Working out what makes a better binder for a carboxymuconolactone decarboxylase family protein

The target is a carboxymuconolactone decarboxylase family protein from a Chloroflexota bacterium. The binder is an 89-residue minibinder whose contacts come mainly from three helices. All structures here are computed, and each change in binding is a prediction, not a measurement.

Target sequence: MDSETRKNQLLEKYNRRAIETGMRLQGEFFLRLVHEFDELDPQWTQVWLTWIYDHMYNRRKLDDKTRVLIIIGECVVADEAVQLPNHIRSALRMGATPDEIQEVILQAHIYAGMPRMIKGMRIFRELMRDLGLLNLTDPPFRGDAREPDLAANGPQGGSNG

Starting binder sequence: MRFLRDRAPRNAIVRRIARRILRFIAGGNDDRERLDRLVFALFALADEEGAALLEDVAFDPDASPEEIVSAVREVLRLVREEDDEDDDD

In silico complex, binder last:
């Protein structure tokens, strides 16, 4: 079944705004996810699409990038390791840099504590290593050393590849 | 402003992953599971047109390396066209 046929079949059953919102955040993968859930339980799928993708993610007070970065932090605090990689990819899709995502995961220690933050950081860094993107991040515990080194005349912006 | 933030960071990531796939195949690496994860990630990050180019190889465990390379090169061509439109060079 091709992607256009899959989309059209889902739109006969489910709200267009929900489907298009999920596609915006997660790409064409979202159609396959909805199709899988539709085969499993259409009633649950209707509730899930309506509450999250038709309503929550379509509220306009925050942009998509901000929402996904917040969700990543929530995943770390809640110890949600299964969905965390999906939301990291979604953040990249929304234009977040690997460094921004890393910072969100690091900041989560404030309410999650070190063990959950370290677990989330390992998941993030393994994904970045798999994708060949690890060199786009600073080491997570060094932070922004440029501020302690402000006496230097060269900015720290040249430290990444 | 839209052109300050939208496609450039994502397209840079897409190019890096696409090139990693091509190097992975050209290097003769036989770790098919890792190749599949790379192609899936590229599929998940691509825009609708790029995802359509990748869908058949991203979800076919028997897709040949040649088919994967062909699809990935088309995605790189598409991303280059988008970058030229945004003056991202």
């Amino acid at each position: 079944m091709d992607s256009e046929t899959r989309k059209n079949q889902l739109l006969e059953k489910y709200n267009r705004r929900a489907i298009e919102t999920g596609m915006r955040l997660q790409g064409e993968f979202f159609l396959r996810l909805v199709h899988e859930f539709d085969e499993l339980d259409p009633q649950w799928t209707q509730v899930w699409l309506t509450w999250i993708y038709d309503h929550m993610y379509n509220r306009r007070k925050l942009d998509d990038k901000t929402r996904v970065l917040i969700i990543i932090g929530e995943c770390v605090v809640a110890d949600e390791a299964v969905q965390l990689p999906n939301h990291i990819r979604s953040a990249l899709r929304m234009g977040a840099t690997p460094d921004e995502i890393q910072e969100v995961i690091l900041q989560a220690h404030i309410y999650a504590g070190m063990p959950r933050m370290i677990k989330g950081m390992r998941i993030f860094r393994e994904l970045m290593r798999d994708l060949g993107l690890l060199n786009l991040t600073d080491p997570p515990f060094r932070g922004d050393a440029r501020e302690p080194d402000l006496a230097a005349n060269g900015p720290q912006g040249g430290s990444n590849g | 402003m839209r052109f300050l933030r939208d496609r450039a960071p994502r397209n840079a990531i897409v190019r890096r992953i696409a090139r990693r796939i091509l190097r992975f195949i050209a290097g003769g690496n036989d770790d098919r599971e890792r190749l599949d994860r790379l192609v899936f990630a590229l599929f998940a990050l691509a825009d609708e047109e790029g995802a359509a180019l990748l869908e058949d190889v991203a979800f076919d465990p028997d897709a040949s390396p040649e088919e994967i390379v062909s699809a990935v090169r088309e995605v790189l061509r598409l991303v280059r066209e988008e970058d030229d439109e945004d003056d991202d060079d």

In the starting model, the binder's helix 1 lays Ile13, Arg16 and Ile17 against the target's Leu131, Leu133 and Leu136, while Arg20 hydrogen-bonds to the backbone of Arg129 and Asp130. On helix 2, Arg34 and Arg37 form salt bridges with the target's Asp130, Phe40 and Phe43 pack on Phe29, and Leu45 packs on Leu92 and Arg93. On helix 3, Glu55 pairs with the target's Arg6 and Arg32. Each variant below is made from the best design so far, called the reference.

Can you tell me, please, whether binding to the target gets worse or better with the I17R variant?
Prediction: Far worse, most likely. In the reference, Ile17 on helix 1 packs on the target's Leu131. The variant has no reliable predicted placement, so Arg17's contacts can't be read. A likely reason is that a charged side chain suits this greasy spot poorly. The starting design remains the reference.

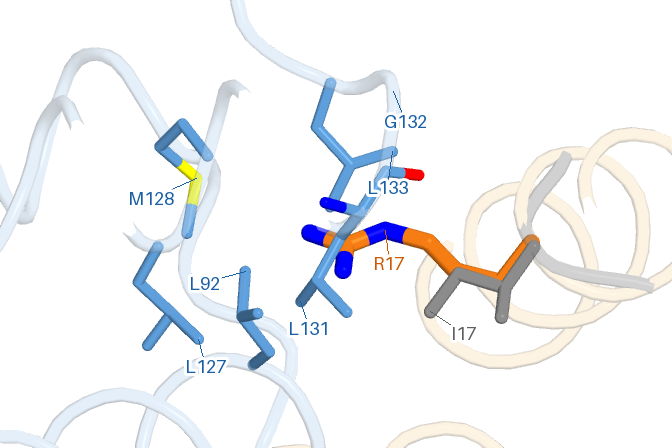
Close-up of I17R laid onto the earlier design's pose, with the old side chain gray, the new one orange and target residues, including Leu131 and Leu133, blue. Only one of the repeated predictions is pictured each time, with dashes for its possible hydrogen bonds; the description keeps to bonds found in a majority of the models.

Is this binder improved by L45D + E55V?
Prediction: It appears not; binding worsens greatly. Leu45, at the end of helix 2, packs on the target's Leu92 and Arg93, and Glu55 on helix 3 has salt bridges with Arg6 and Arg32. The model can't place the variant dependably. Asp45 probably gives up greasy contact and Val55 gives up charge, but the pair can't be separated here. The reference is unchanged.

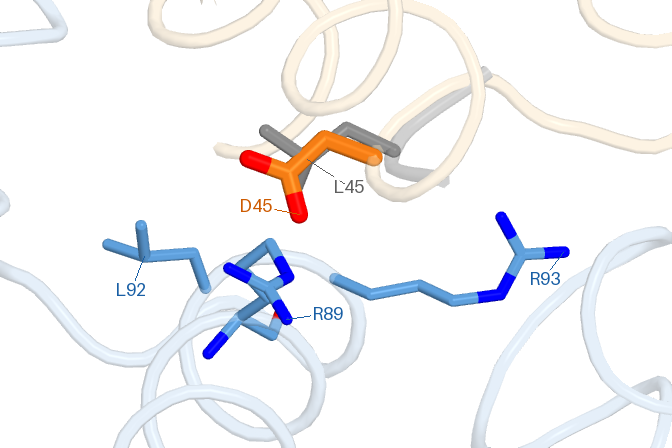
Close-up of L45D laid onto the earlier design's pose, near the target's Arg89, Leu92 and Arg93.

Is L45I likely to be harmful to binding?
Prediction: No, likely beneficial, and by a large margin. Ile45 still packs on the target's Leu92 and now on Arg89, though the backbone hydrogen bonds from residues 44 and 45 to Arg93 disappear. Elsewhere, Ile13 reaches Leu92 and Glu55 hydrogen-bonds to Ser3. The swap keeps a greasy side chain of the same size, so the gain may come from a better overall fit. L45I joins the reference.

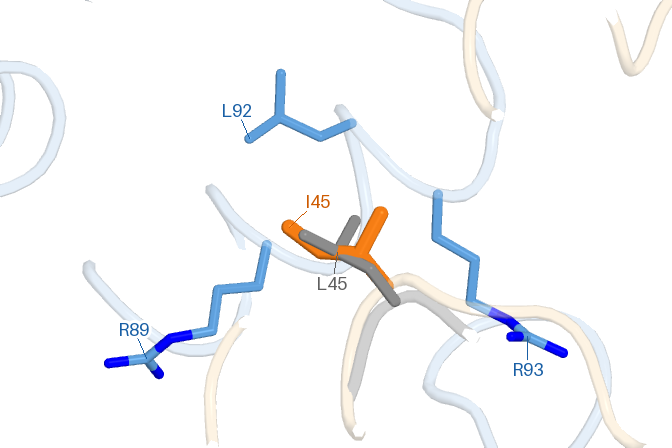
Close-up of L45I beside the target's Arg89, Leu92 and Arg93.

How would you describe the impact of R20V + F43K + D47W on binding?
Prediction: Strongly negative, most likely. Arg20's side chain hydrogen-bonds to the backbone of the target's Arg129 and Asp130; Val20 can't, and only grazes Leu131 and Gly132. Lys43 gains a salt bridge with Glu28, and Trp47, like Asp47 before it, makes only slight contact with Arg93. The lost polar contact at position 20 is a plausible cause, but three swaps came together. The reference stays put.

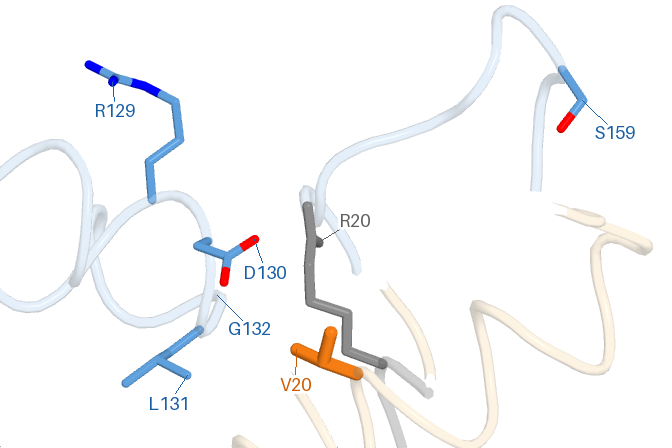
Close-up of R20V, with the target's Arg129, Asp130, Leu131 and Gly132 among the residues drawn.

Is the E55F variant an improvement over the running best for binding the target?
Prediction: No, it's a large step backward. In the current reference, Glu55 packs on the target's Asp2 and Ser3, and its side chain hydrogen-bonds to Ser3 and to that residue's backbone. Phe55 still packs on Ser3 but has no such bonds. An aromatic ring can't replace the acid's hydrogen bonding, which probably explains the loss. Glu55 stays.

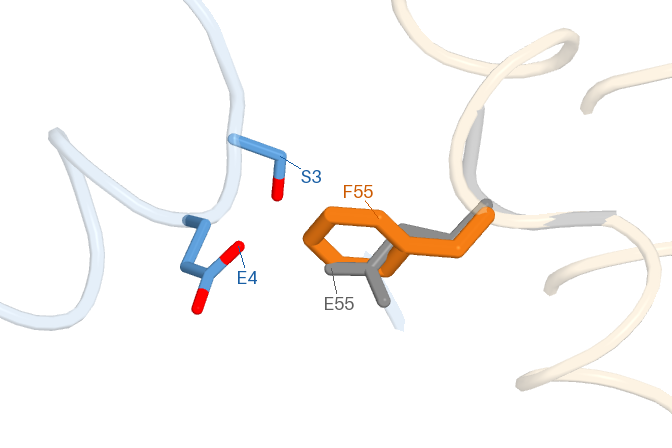
Close-up of E55F, the old binder laid onto the new pose, with the target's Ser3 and Glu4.

Can you tell me, please, whether binding to the target gets worse or better with the A44V variant?
Prediction: Most likely neither. Ala44, on helix 2, packs on the target's Arg89. Val44 does the same, and its backbone also hydrogen-bonds to Arg93. The small increase in greasy bulk seems to be tolerated without paying off. The reference keeps Ala44.

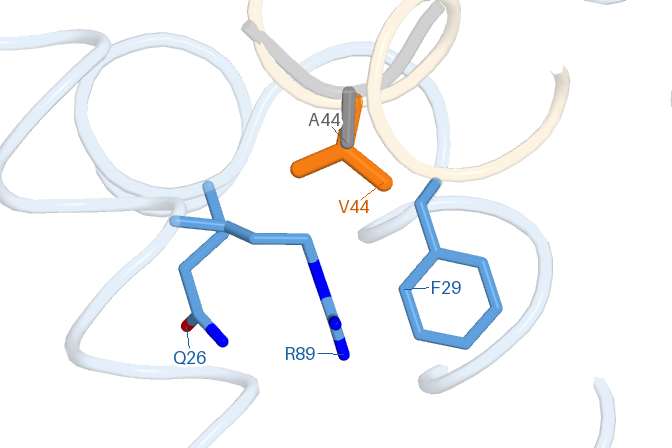
Close-up of A44V near the target's Gln26, Phe29 and Arg89.

Is this binder improved by R34K?
Prediction: It appears not; nothing much changes. Arg34 on helix 2 lies at the edge of the target's Arg129 and Asp130, and Lys34 lightly touches Asp130. Both side chains are positively charged, which probably explains why the swap matters so little. Arg34 remains in the reference.

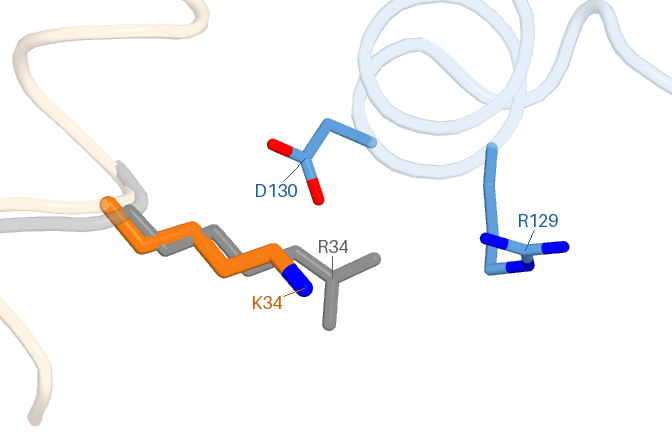
Close-up of R34K beside the target's Arg129 and Asp130.

Is E55V likely to be harmful to binding?
Prediction: Yes, likely harmful. Glu55's packing on the target's Asp2 and Ser3 goes, along with its hydrogen bonds to Ser3, and Val55 makes only slight contact with Arg6. Arg16 gains a hydrogen bond to Asn135 and Ile17 packs on Leu133, yet the result is still worse. As with Phe55, the likely cost is a side chain that can't hydrogen-bond. The reference holds.

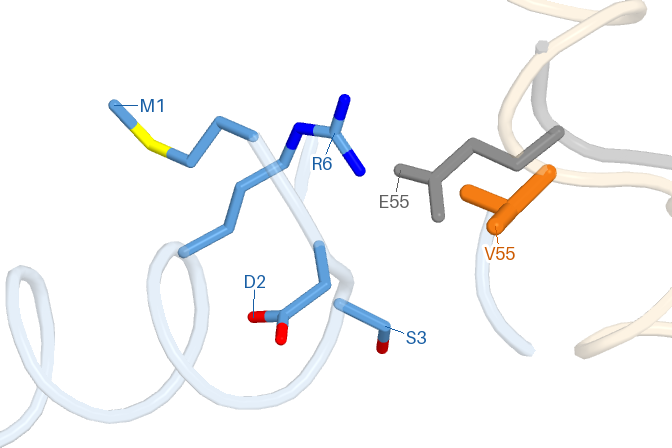
Close-up of E55V near the target's Met1, Asp2, Ser3 and Arg6.

How would you describe the impact of F40R + A41S + A46V on binding?
Prediction: Positive, most likely. Phe40 on helix 2 packs on the target's Phe29 and Arg89, while Arg40 has no lasting contact. Ser41 keeps Ala41's packing on Leu131 and adds a hydrogen bond to Arg89, which its hydroxyl makes possible. Val46, in the loop after helix 2, keeps the backbone hydrogen bond to Arg93, and Ile45's backbone now makes one too. Ser41's new bond may help, but no single swap can be credited. All three are carried forward.

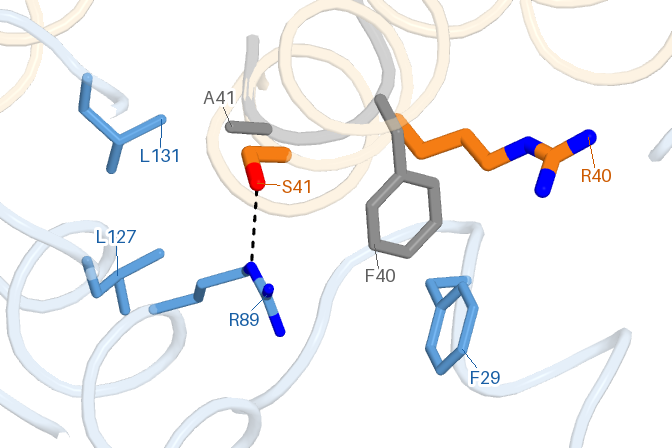
Close-up of A41S and F40R, with the target's Phe29, Arg89, Leu127 and Leu131.

Is the P9M + I45V variant an improvement over the running best for binding the target?
Prediction: No, it's a large step backward. Pro9 on helix 1 packs on the target's Gly95, and Ile45 packs on Arg89, Leu92 and Arg93. The variant's placement is too uncertain for its contacts to be trusted. Val45 is greasy but smaller than Ile45, so lost packing is possible, though Met9 could equally be at fault. The reference is kept.

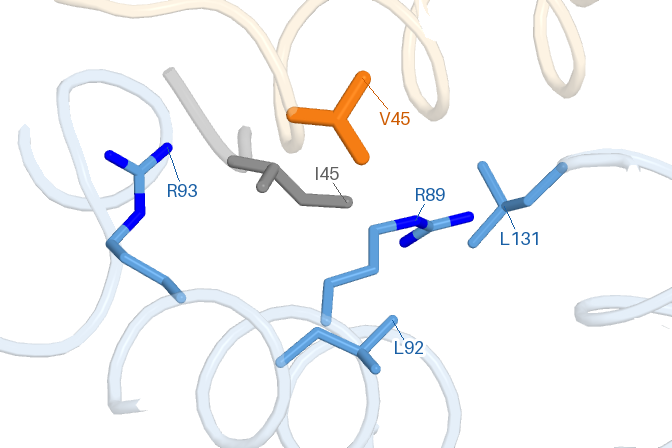
Close-up of I45V, with the target's Arg89, Leu92, Arg93 and Leu131.

Can you tell me, please, whether binding to the target gets worse or better with the R16Y + A44Q + E55D variant?
Prediction: Far worse, most likely. Tyr16 on helix 1 packs on the target's Leu133 and Leu136, as Arg16 does. Gln44 gains hydrogen bonds to Asn86, Arg89 and Ser90. Asp55, however, only brushes Asp2 and Ser3. Aspartate keeps the acid but is shorter than glutamate, so it may not reach Ser3; the other two swaps could also contribute. None is adopted.

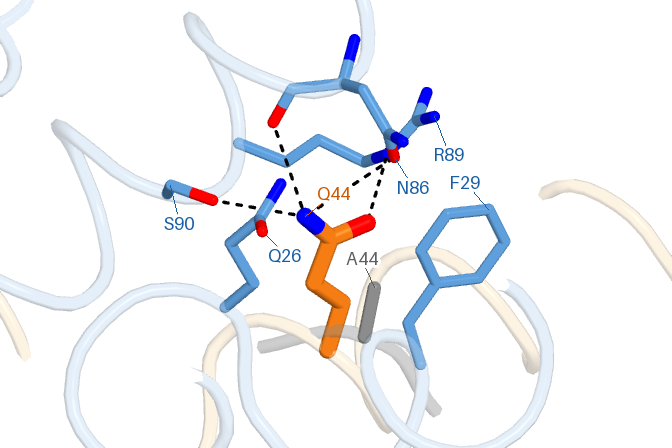
Close-up of A44Q, with the target's Phe29, Asn86, Arg89 and Ser90 among the residues drawn.

Is this binder improved by E48L + F59V?
Prediction: It appears not; binding worsens. Glu48, at the start of helix 3, sits near the target's like-charged Glu28, and Leu48 has no lasting contact. Val59, farther along that helix, still packs on Arg32 as Phe59 does. Ile45 no longer packs on Arg93. Removing the like charge brings no visible benefit, and these contacts don't show which swap does the damage. The reference stands.

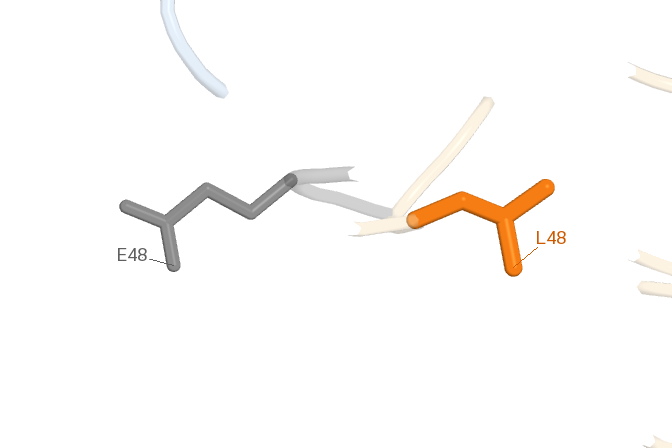
Close-up of E48L, the old binder laid onto the new pose, with no target residue close enough to be drawn.

Is R34K, now tried on the updated reference, likely to be harmful to binding?
Prediction: No, likely neutral. Here Arg34 forms a salt bridge with the target's Asp130, and so does Lys34. Keeping the positive charge appears to be enough, which agrees with the earlier test. Arg34 is retained.

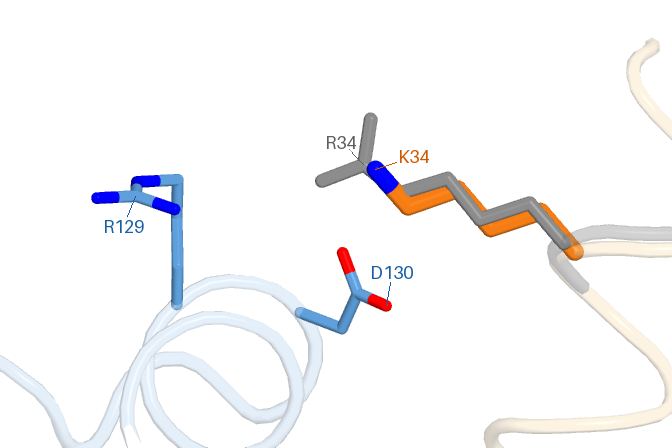
Close-up of R34K on the updated design, with the target's Arg129 and Asp130.

How would you describe the impact of P9E + A51T + F59Y on binding?
Prediction: Strongly negative, most likely. In the reference, Pro9 packs on the target's Gly95, Ala51 on Glu28 and Phe59 on Arg32. The variant can't be placed with confidence, so the contacts don't explain the result. All three swaps add polarity at packed positions, which may be unwelcome, but they can't be told apart. The reference is unaltered.

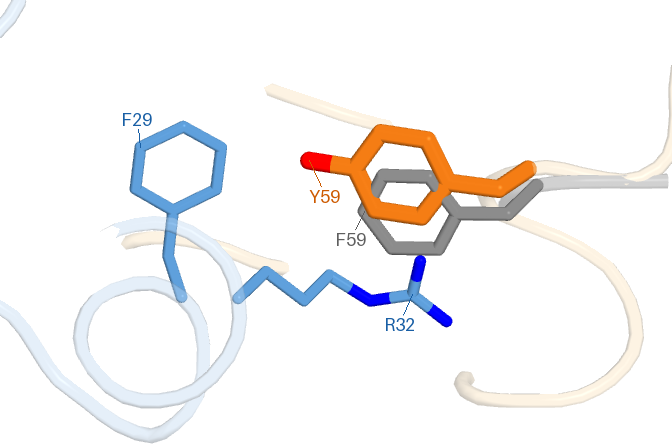
Close-up of F59Y laid onto the earlier design's pose, near the target's Phe29 and Arg32.

Is the R20H + L38T variant an improvement over the running best for binding the target?
Prediction: Yes, an improvement. His20 keeps Arg20's hydrogen bond to the backbone of the target's Asp130 and its packing on Leu131 and Gly132. Thr38, on helix 2, still packs on Leu131 and adds a side-chain hydrogen bond to the backbone of Asp130. That extra polar contact may help, though the swaps were tested only together. Both enter the reference.

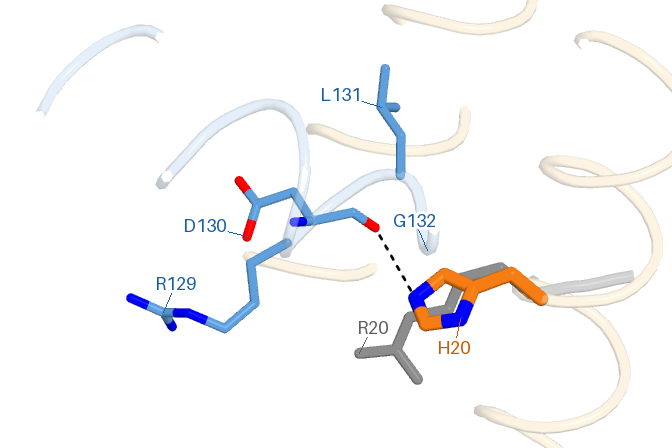
Close-up of R20H beside the target's Arg129, Asp130, Leu131 and Gly132.

Can you tell me, please, whether binding to the target gets worse or better with the V46A + E55F variant?
Prediction: Worse, most likely. Ala46 keeps the loop's backbone hydrogen bond to the target's Arg93. Phe55 packs on Arg6 but loses Glu55's contacts with Asp2 and Ser3. Since E55F was also harmful alone, the lost hydrogen bonds are the likelier cause, though V46A isn't tested separately. The reference doesn't change.

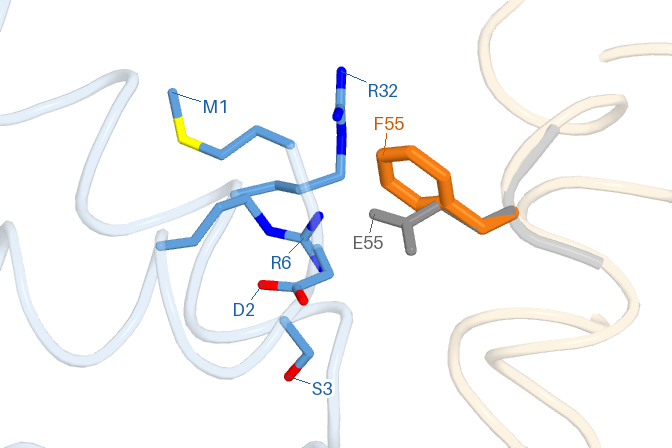
Close-up of E55F in the V46A + E55F variant, with the target's Asp2, Ser3, Arg6 and Arg32 among the residues drawn.

Is this binder improved by E55P?
Prediction: It appears not; binding worsens. Pro55 has no lasting contact with the target, so Glu55's hydrogen bonds to Ser3 are gone. New contacts appear elsewhere, including a salt bridge from Glu48 to Arg93, but they don't make up the difference. Proline's side chain can't hydrogen-bond, which fits the losses with Val55 and Phe55. Glu55 stays.

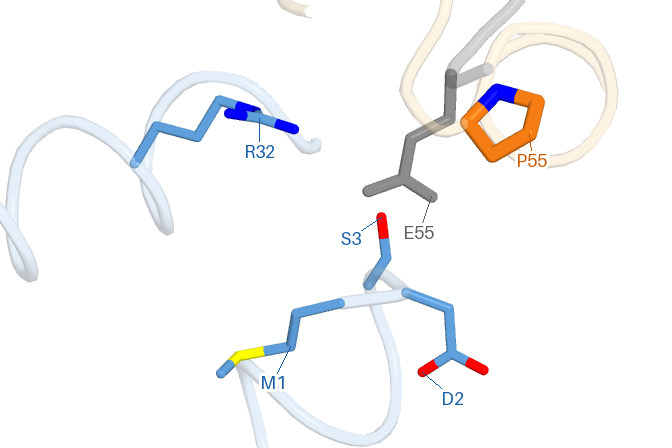
Close-up of E55P near the target's Met1, Asp2, Ser3 and Arg32.

The best design is therefore the reference carrying L45I, F40R + A41S + A46V and R20H + L38T, predicted to bind far better than the start.

Final binder sequence: MRFLRDRAPRNAIVRRIARHILRFIAGGNDDRERLDRTVRSLFAIVDEEGAALLEDVAFDPDASPEEIVSAVREVLRLVREEDDEDDDD

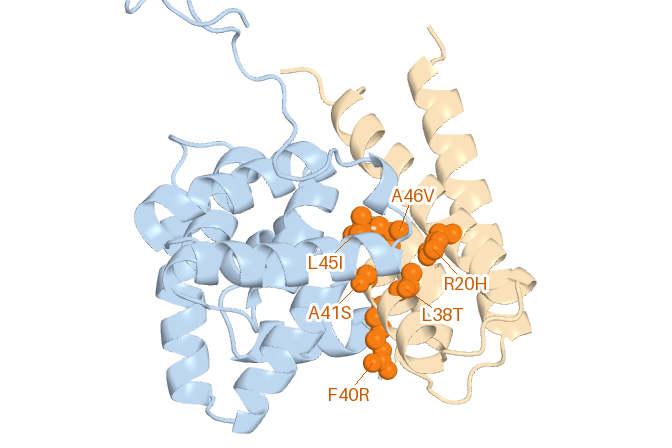
The whole final complex, target pale blue and binder pale orange, with the side chains that differ from the start shown as orange spheres.

What does this target want from a binder? The predictions speak most clearly at position 55, where glutamate is favored to hydrogen-bond with the target's Ser3. Valine, phenylalanine and proline each lose ground there alone, and aspartate fares badly in company. Position 45 favors isoleucine over leucine against Leu92 and Arg89; aspartate and valine there appear only in failing combinations. Position 17 calls for a greasy side chain against Leu131, and arginine should be avoided.

Around Asp130, position 34 needs a positive charge, with arginine and lysine equally good. Positions 20 and 38 appear to suit side chains that hydrogen-bond to Asp130's backbone, such as histidine and threonine, though that pair was tested only together. Serine at 41 is promising on the same terms, since it arrived with two other swaps. Position 44 accepts alanine or valine. Until single swaps say otherwise, the cautious choice is to leave Pro9, Ala51 and Phe59 alone, because every combination that changed them is predicted to bind less well.